Designing a minibinder against bacterial 3-methyl-2-oxobutanoate hydroxymethyltransferase

Target sequence: MKLEGGRAVLPQVETLVTAGIPVMGHVGLTPQSANVLGGYTVQGRGETGERLIQDARDLEAAGAFAVVLEVVPAELAKPITAELTIPTIGIGAGPDCDAQVMVWQDMAGLTPDPAPKFVKRYSNMRQVLSEAARQSIADVSSRNYPGEDHAYS

Starting binder: QTILDNLLRLARSGAGLIIINKKSRKNAELLLRGVRQPFRLISDDSSRIYRAVGIEDVREGDDEFYVIFLADDDDDDDDQ

In silico complex, binder last:
Amino acid sequence: MKLEGGRAVLPQVETLVTAGIPVMGHVGLTPQSANVLGGYTVQGRGETGERLIQDARDLEAAGAFAVVLEVVPAELAKPITAELTIPTIGIGAGPDCDAQVMVWQDMAGLTPDPAPKFVKRYSNMRQVLSEAARQSIADVSSRNYPGEDHAYS
Amino acid sequence: QTILDNLLRLARSGAGLIIINKKSRKNAELLLRGVRQPFRLISDDSSRIYRAVGIEDVREGDDEFYVIFLADDDDDDDDQ
């Protein structure tokens, strides 16, 4: 049996905050939790949603300066954000969080597919870097690099 | 090209970026106060240290944002 996530860590949060260490809390549905619970809507005819809300409240009360909401339904993230007095930071939690967080490698298109649904790629750095590497290797192999304009005399 | 410099800094240290609208002034300032020093990100199964490696004021349209560049302060720990 596992206690509620936020409740299990609350003494640690309180201890750290009392010691003057800033704590950012984190709640949300993990792949493991989604599998066990059968997804939010099946399990959450209120219960999983109410637990997430309470976990966020408890983290705020324990002294966290912000809370990350990871893969939390937007319809839950919105009221959580409205209720808390500390900022919410969303990742896959809809547009209504106070802030959004993203991994720069995903944003730039460096990481390979597949990616979580919430990842949006704004460029294809993977292709750009791969082509640059291929061309560099070809130049070294053919002894075309360095040419005079990239060498010292 | 300040944003590019911060992304290159992230590439060396690895983490992500947070974008927050300054219209939520209290929340934006609480967030900045927390991340201007090393902090712990705590979930039910992990605790990791992060720090801001860059903070930019960015104007987009009529709004202003903080863009906060976070890197893990990875002294734990070799395991990751």
């Amino acid at each position: 049996m596992k206690l509620e996530g936020g409740r299990a860590v609350l003494p640690q949060v309180e201890t750290l905050v009392t010691a003057g260490i800033p704590v950012m809390g984190h709640v949300g549905l993990t792949p493991q939790s989604a599998n066990v619970l059968g997804g939010y809507t099946v399990q959450g005819r209120g219960e999983t949603g109410e637990r997430l809300i309470q976990d966020a409240r408890d983290l705020e009360a324990a002294g966290a300066f912000a809370v990350v909401l990871e893969v939390v339904p937007a319809e839950l993230a919105k009221p959580i954000t409205a209720e808390l007095t500390i900022p919410t930071i969303g990742i896959g939690a809809g547009p209504d969080c106070d802030a959004q967080v993203m991994v720069w490698q995903d944003m730039a298109g460096l990481t390979p597919d597949p990616a979580p649904k919430f990842v949006k790629r704004y460029s294809n750095m993977r292709q750009v870097l791969s082509e640059a590497a291929r061309q560099s290797i070809a130049d070294v192999s053919s002894r075309n690099y360095p040419g005079e304009d990239h060498a010292y005399s | 090209q300040t944003i590019l410099d911060n992304l290159l800094r992230l590439a060396r240290s690895g983490a992500g970026l947070i974008i927050i609208n300054k219209k939520s002034r209290k929340n934006a300032e609480l967030l900045l106060r927390g991340v201007r020093q090393p902090f712990r990100l705590i979930s039910d199964d992990s605790s990791r240290i992060y720090r801001a490696v860059g903070i930019e004021d960015v104007r987009e349209g009529d709004d202003e944002f903080y863009v906060i560049f976070l890197a893990d302060d990875d002294d734990d720990d070799d395991d990751q």

All structures and binding effects described here were predicted by computation, and none was measured.

1. With Gln37Arg, the binder's predicted hold on the target loosened greatly. Gln37, in the loop before the binder's second strand, had packed against target Pro22. A longer, charged side chain may have fitted poorly there, but the variant could not be placed reliably, leaving the cause uncertain.

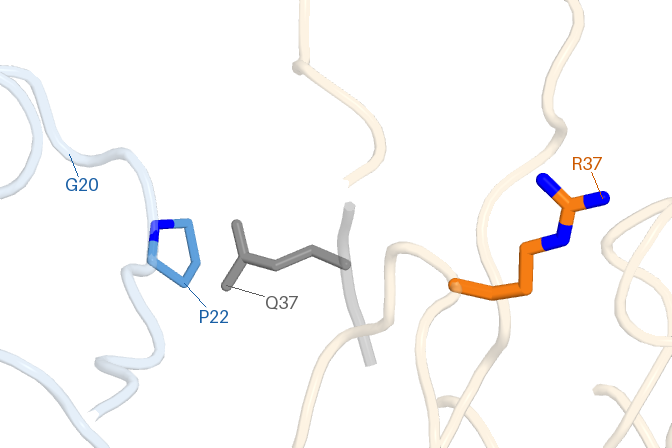
Gln37Arg overlaid on the earlier pose near target Gly20 and Pro22, with the old side chain gray, the new one orange and target residues blue. Only one of the repeated predictions is pictured each time, with dashes for its possible hydrogen bonds; some don't hold up in repeat predictions, and the text doesn't count them.

2. Modeling suggested that, upon Ala15Asp, the binder gained affinity. In a binder loop, Ala15 had only brushed target Val103, Trp104 and Gln105, whereas Asp15 formed a backbone-to-backbone hydrogen bond with Trp104. Since that bond did not involve the carboxylate, aspartate may have helped by shaping the loop. This variant became the template.

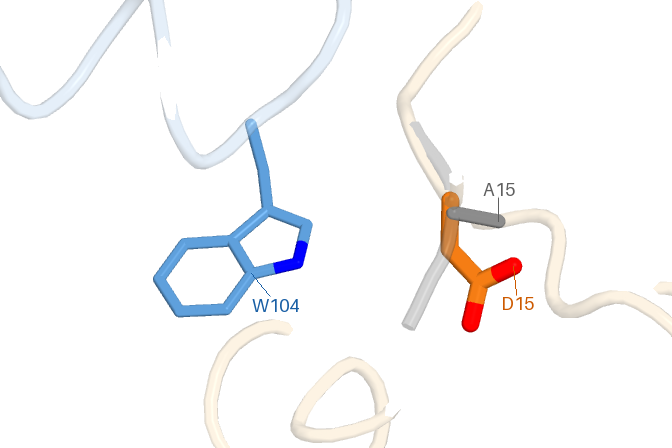
Ala15Asp beside target Trp104.

3. Predicted affinity following Leu30Met+Leu31Pro turned out lower. In the binder's second helix, position 30 shifted from target Pro87 to Ile86, and Pro31 packed on Pro87 where leucine had made only glancing contacts. Binder Asn27 lost its hydrogen bond to target Asp98. Proline lacks the amide hydrogen a helix needs and may have distorted this one, although neither swap was tested alone.

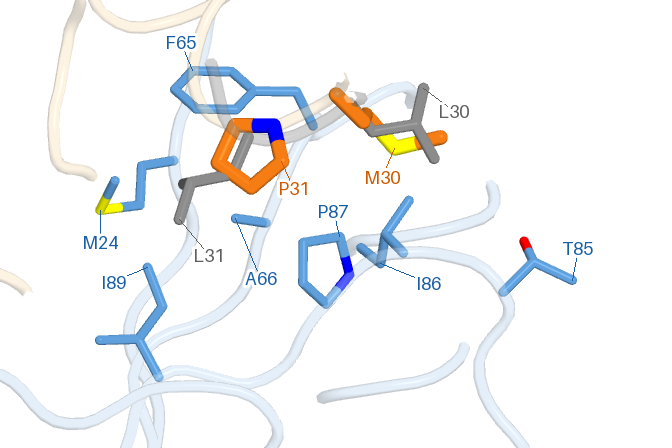
Leu30Met+Leu31Pro near target Phe65, Ile86 and Pro87.

4. The Asn27Asp+Ser46Asn variant was predicted to bind worse. Asn27, in the same helix, had packed on target Pro87 and Asp98 and hydrogen-bonded to the latter, while Asp27 merely grazed Pro87. Repulsion between the two aspartates was a plausible cause, since binder position 46 made no stable contact with either side chain.

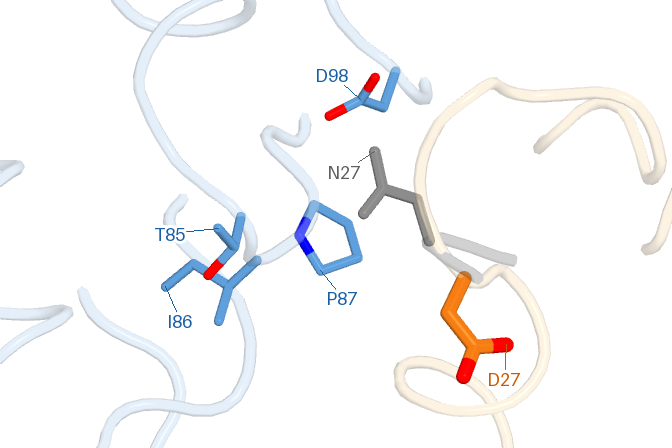
Asn27Asp near target Pro87 and Asp98.

5. With Ile19Thr+Ile42Tyr+Ser47Asn, the modeled grip weakened sharply. Binder strand positions 19 and 42 kept their backbone bonds, and Asn47 lost a faint contact with target Gln12. Tyr42 still packed on target Val9 and Val13 but traded Gln12 and Val23 for Leu59. Its ring may have been too bulky for this pocket, though the more polar Thr19 could also have contributed.

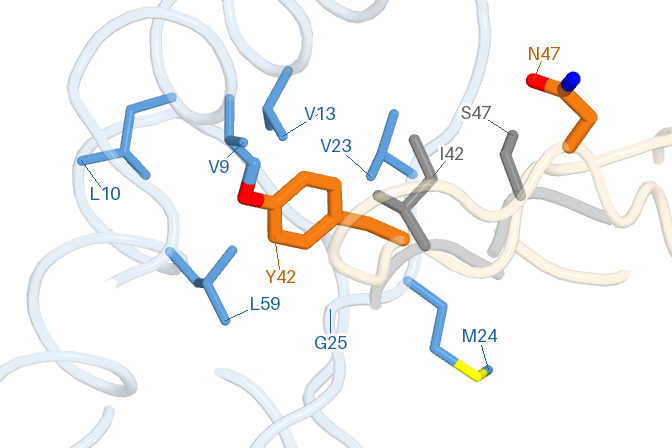
Ile42Tyr and Ser47Asn, with target Val9, Val13, Val23 and Leu59.

6. Modeling suggested that the binder retained its affinity upon Ala11Gly+Asp45Glu, both in loops. Position 11 stayed at the fringe of target Trp104. The longer Glu45 reached target Thr30 and Ser33, making hydrogen bonds that aspartate had not. These may have done little more than replace bonds to water, and the template stayed.

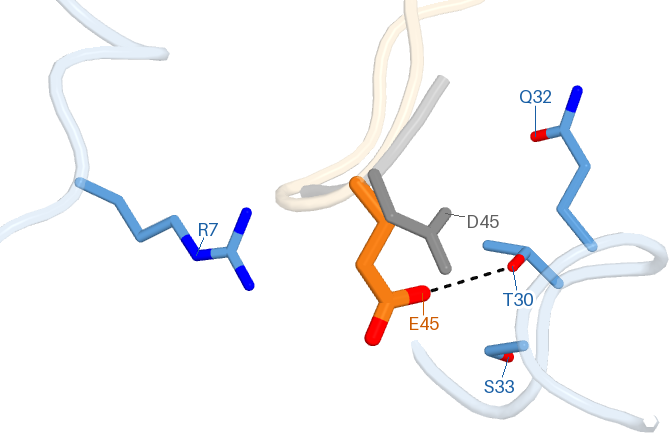
Asp45Glu near target Thr30 and Ser33.

7. Computed affinity following Leu31Ile+Arg40Asn was essentially unchanged. Ile31 packed more firmly than leucine against target Pro87 and Ile89. In the binder's second strand, Asn40 preserved arginine's packing on target Leu16 and its backbone bonds to Pro22 and Met24, suggesting that the positive charge was dispensable.

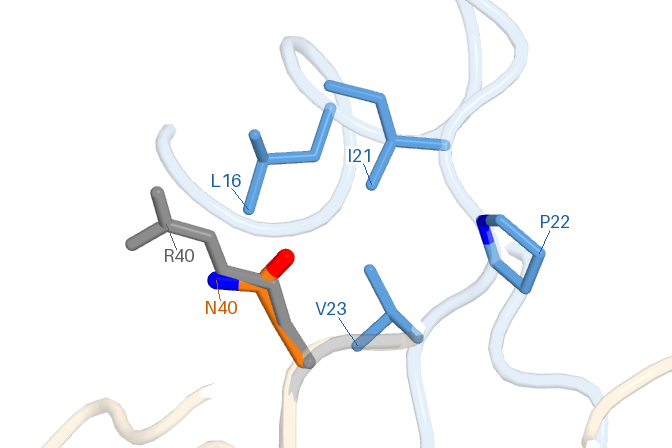
Arg40Asn near target Leu16 and Pro22.

8. The Leu10Phe+Asp15Phe+Ser47Leu variant was expected to bind far worse. Binder loop residues Leu10 and Asp15 had both hydrogen-bonded through their backbones to target Trp104, Leu10 had also packed on it, and Ser47 had grazed target Gln12. Two new rings might have crowded the tryptophan, but no dependable pose emerged to show this.

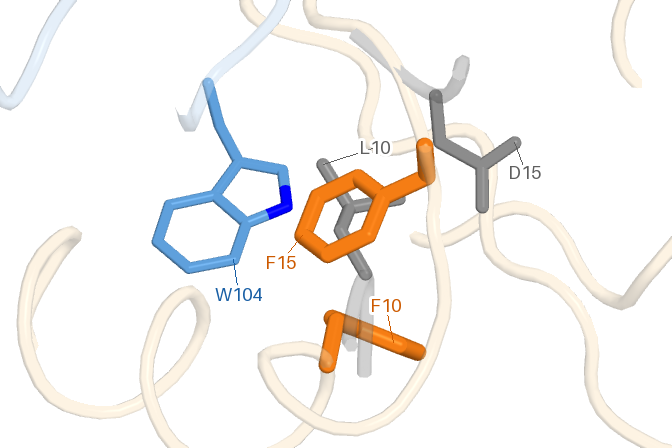
Asp15Phe and Leu10Phe near target Trp104.

9. With Gly34Met+Phe39Ser, the predicted hold loosened greatly. Phe39, in the binder's second strand, had covered target Pro22, Met24 and Phe65, while Ser39 reached only Phe65. Met34 added packing from the second helix onto Pro22 and Phe65, but probably could not replace an aromatic ring on this hydrophobic patch, and may itself have crowded it.

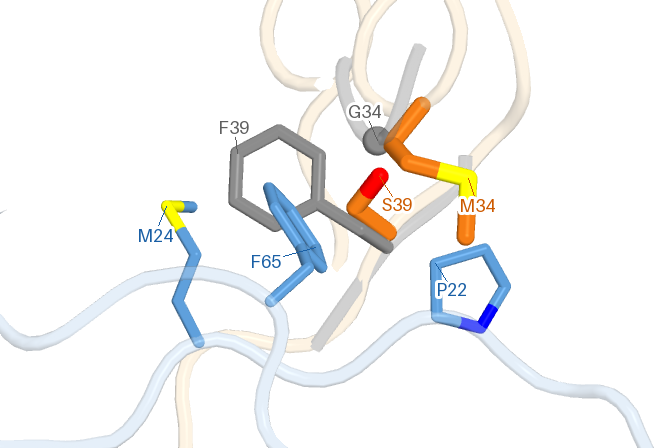
Phe39Ser and Gly34Met near target Pro22, Met24 and Phe65.

10. Modeling suggested that, upon Gly14Leu+Asn27Lys+Ile42Val, the binder gained affinity. Leu14 packed on target Trp104 and made backbone hydrogen bonds to it and Gln105, which glycine had only brushed. Lys27 replaced asparagine's hydrogen bond to target Asp98 with a salt bridge, bonded to the backbones of Thr81 and Leu84, and packed along Thr85, Ile86 and Pro87. Val42 gave up target Gln12 but kept the three valines and its backbone bonds. The credit could not be divided, and all three swaps entered the template.

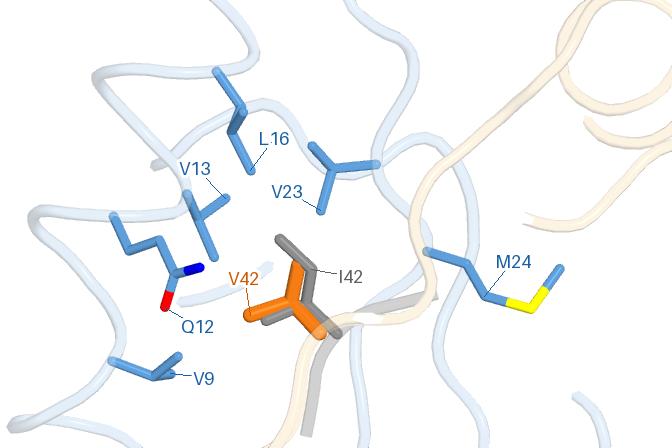
Ile42Val among target Val9, Gln12, Val13 and Val23.

11. Predicted affinity following Leu4Met turned out about the same. In the binder's first helix, leucine had packed on target Arg126, and the more flexible methionine also reached Leu129 and Ser130. The wider contact brought no evident benefit, so Leu4 stayed.

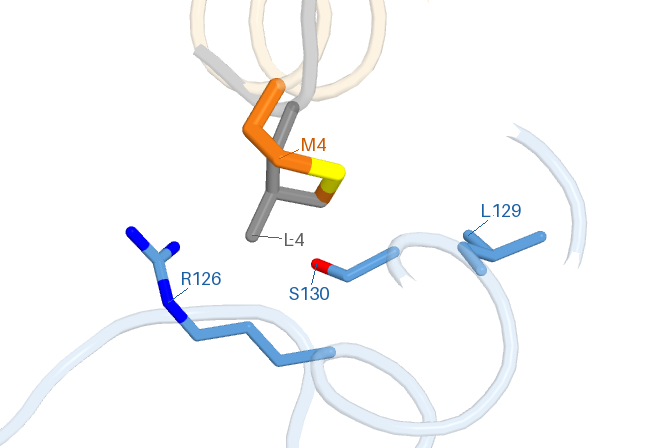
Leu4Met near target Arg126, Leu129 and Ser130.

12. The Gly16Trp+Lys27Val+Ser47Gln variant was modeled as binding about as well as the template. Val27 still packed on target Pro87 and Asp98 but lost lysine's salt bridge and hydrogen bonds. Meanwhile Trp16, in the binder's first strand, added packing on target Val68 and Val101, and Gln47 hydrogen-bonded to target Gln12. Gains may have offset losses, or the salt bridge may have mattered little.

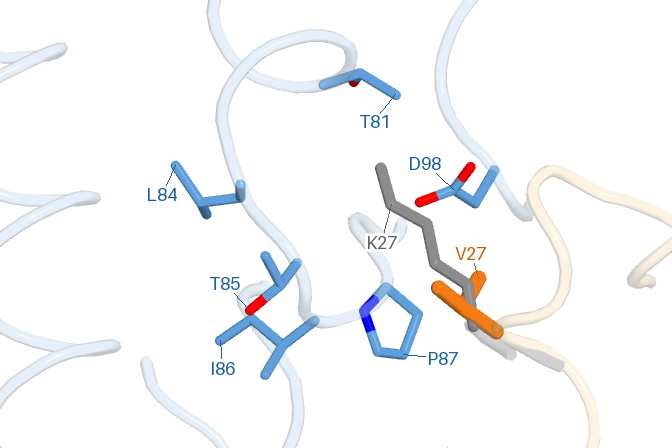
Lys27Val near target Thr81, Leu84, Pro87 and Asp98.

13. With Leu10Pro+Ser24Leu, the predicted hold tightened. Neither loop position had a stable target contact in the template. Leu24 now packed against target Asp98, while Pro10 stayed clear but may have stiffened its loop. Binder Asp15 regained its backbone bond to target Trp104, although Leu4, Leu8 and Leu14 each lost a contact, so the contacts explained the gain only partly. Both swaps joined the template.

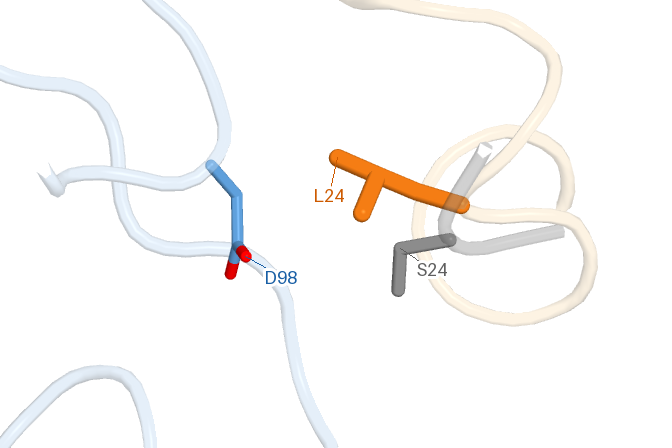
Ser24Leu beside target Asp98.

14. Modeling suggested that the binder kept its affinity upon Leu30Arg. Leucine had packed on target Ile86 and Pro87, and arginine packed on Phe65 and Pro87. Its long aliphatic stem probably stood in for leucine, and the swap was not kept.

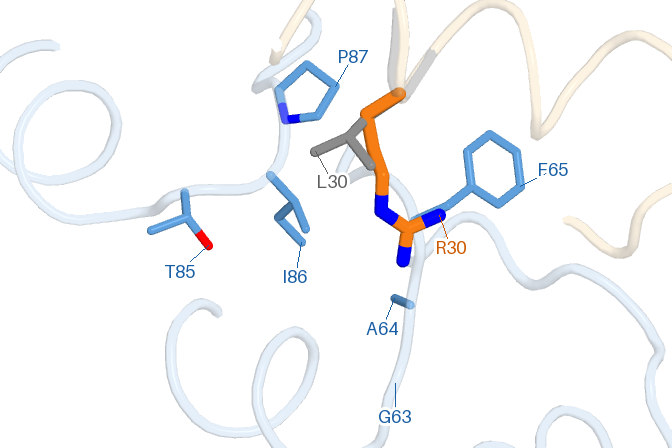
Leu30Arg near target Phe65, Ile86 and Pro87.

15. Computed affinity following Asp5Leu was little changed. Asp5, in the binder's first helix, had formed a salt bridge with target Arg126, whereas leucine only skimmed Arg126 and Ser130. The bridge apparently contributed little, as is common for exposed ion pairs, and the template was retained.

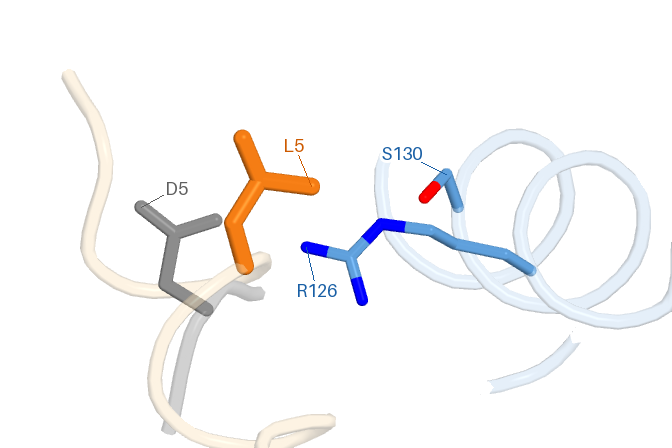
Asp5Leu near target Arg126 and Ser130.

16. The Gly16Asn+Leu30Arg+Ser46Gly variant was predicted to bind about the same. Asn16 packed on target Val101, where glycine had only grazed Met102. Arg30 again exchanged target Ile86 for Phe65, and position 46 remained out of contact. Since Leu30Arg alone had been neutral, the other two swaps together seemed to add little.

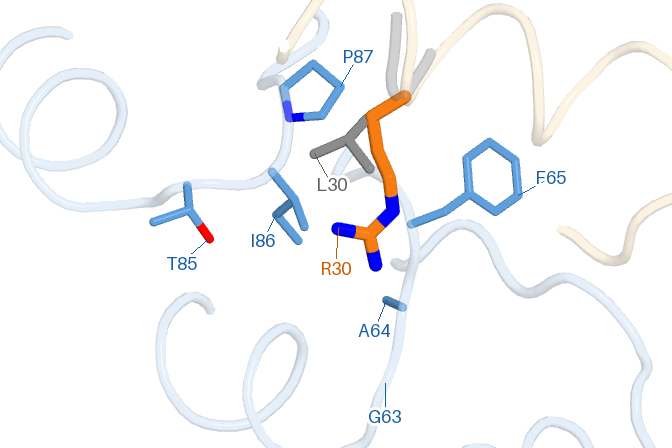
Leu30Arg in the three-swap variant, near target Phe65, Ile86 and Pro87.

The best design was variant 13, carrying Leu10Pro+Gly14Leu+Ala15Asp+Ser24Leu+Asn27Lys+Ile42Val. It had a confidently modeled interface and was predicted to bind far better than the starting binder.

Final binder: QTILDNLLRPARSLDGLIIINKKLRKKAELLLRGVRQPFRLVSDDSSRIYRAVGIEDVREGDDEFYVIFLADDDDDDDDQ

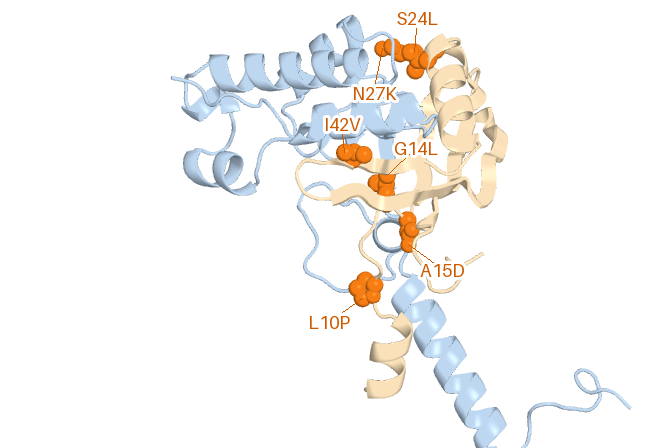
The final complex, with the target pale blue, the binder pale orange and side chains that differ from the start as orange spheres.

The predictions favored a binder that paired its backbone with the target in two places: binder residues 15, 17 and 19 with target Trp104, Met102 and Gln100, and binder residues 40 and 42 with target Pro22, Met24 and His26. Hydrophobic side chains supported these pairings. The best design had Leu17 on target Met102 and Met107, Ile18 on Ile89 and Val101, an aromatic ring at 39 over Pro22, Met24 and Phe65, and a compact branched residue at 42 among Val9, Val13 and Val23. Near target Asp98, the favored designs carried leucine at binder position 24 and lysine at 27, though the lysine was replaceable in one combination. Aspartate was preferred to alanine at 15, while positions 4, 5 and 30 tolerated change.

The predictions argued most directly against arginine at binder position 37. From combined swaps, they also cautioned against an acid at 27, proline at 31, serine at 39, tyrosine at 42, and phenylalanines at 10 and 15.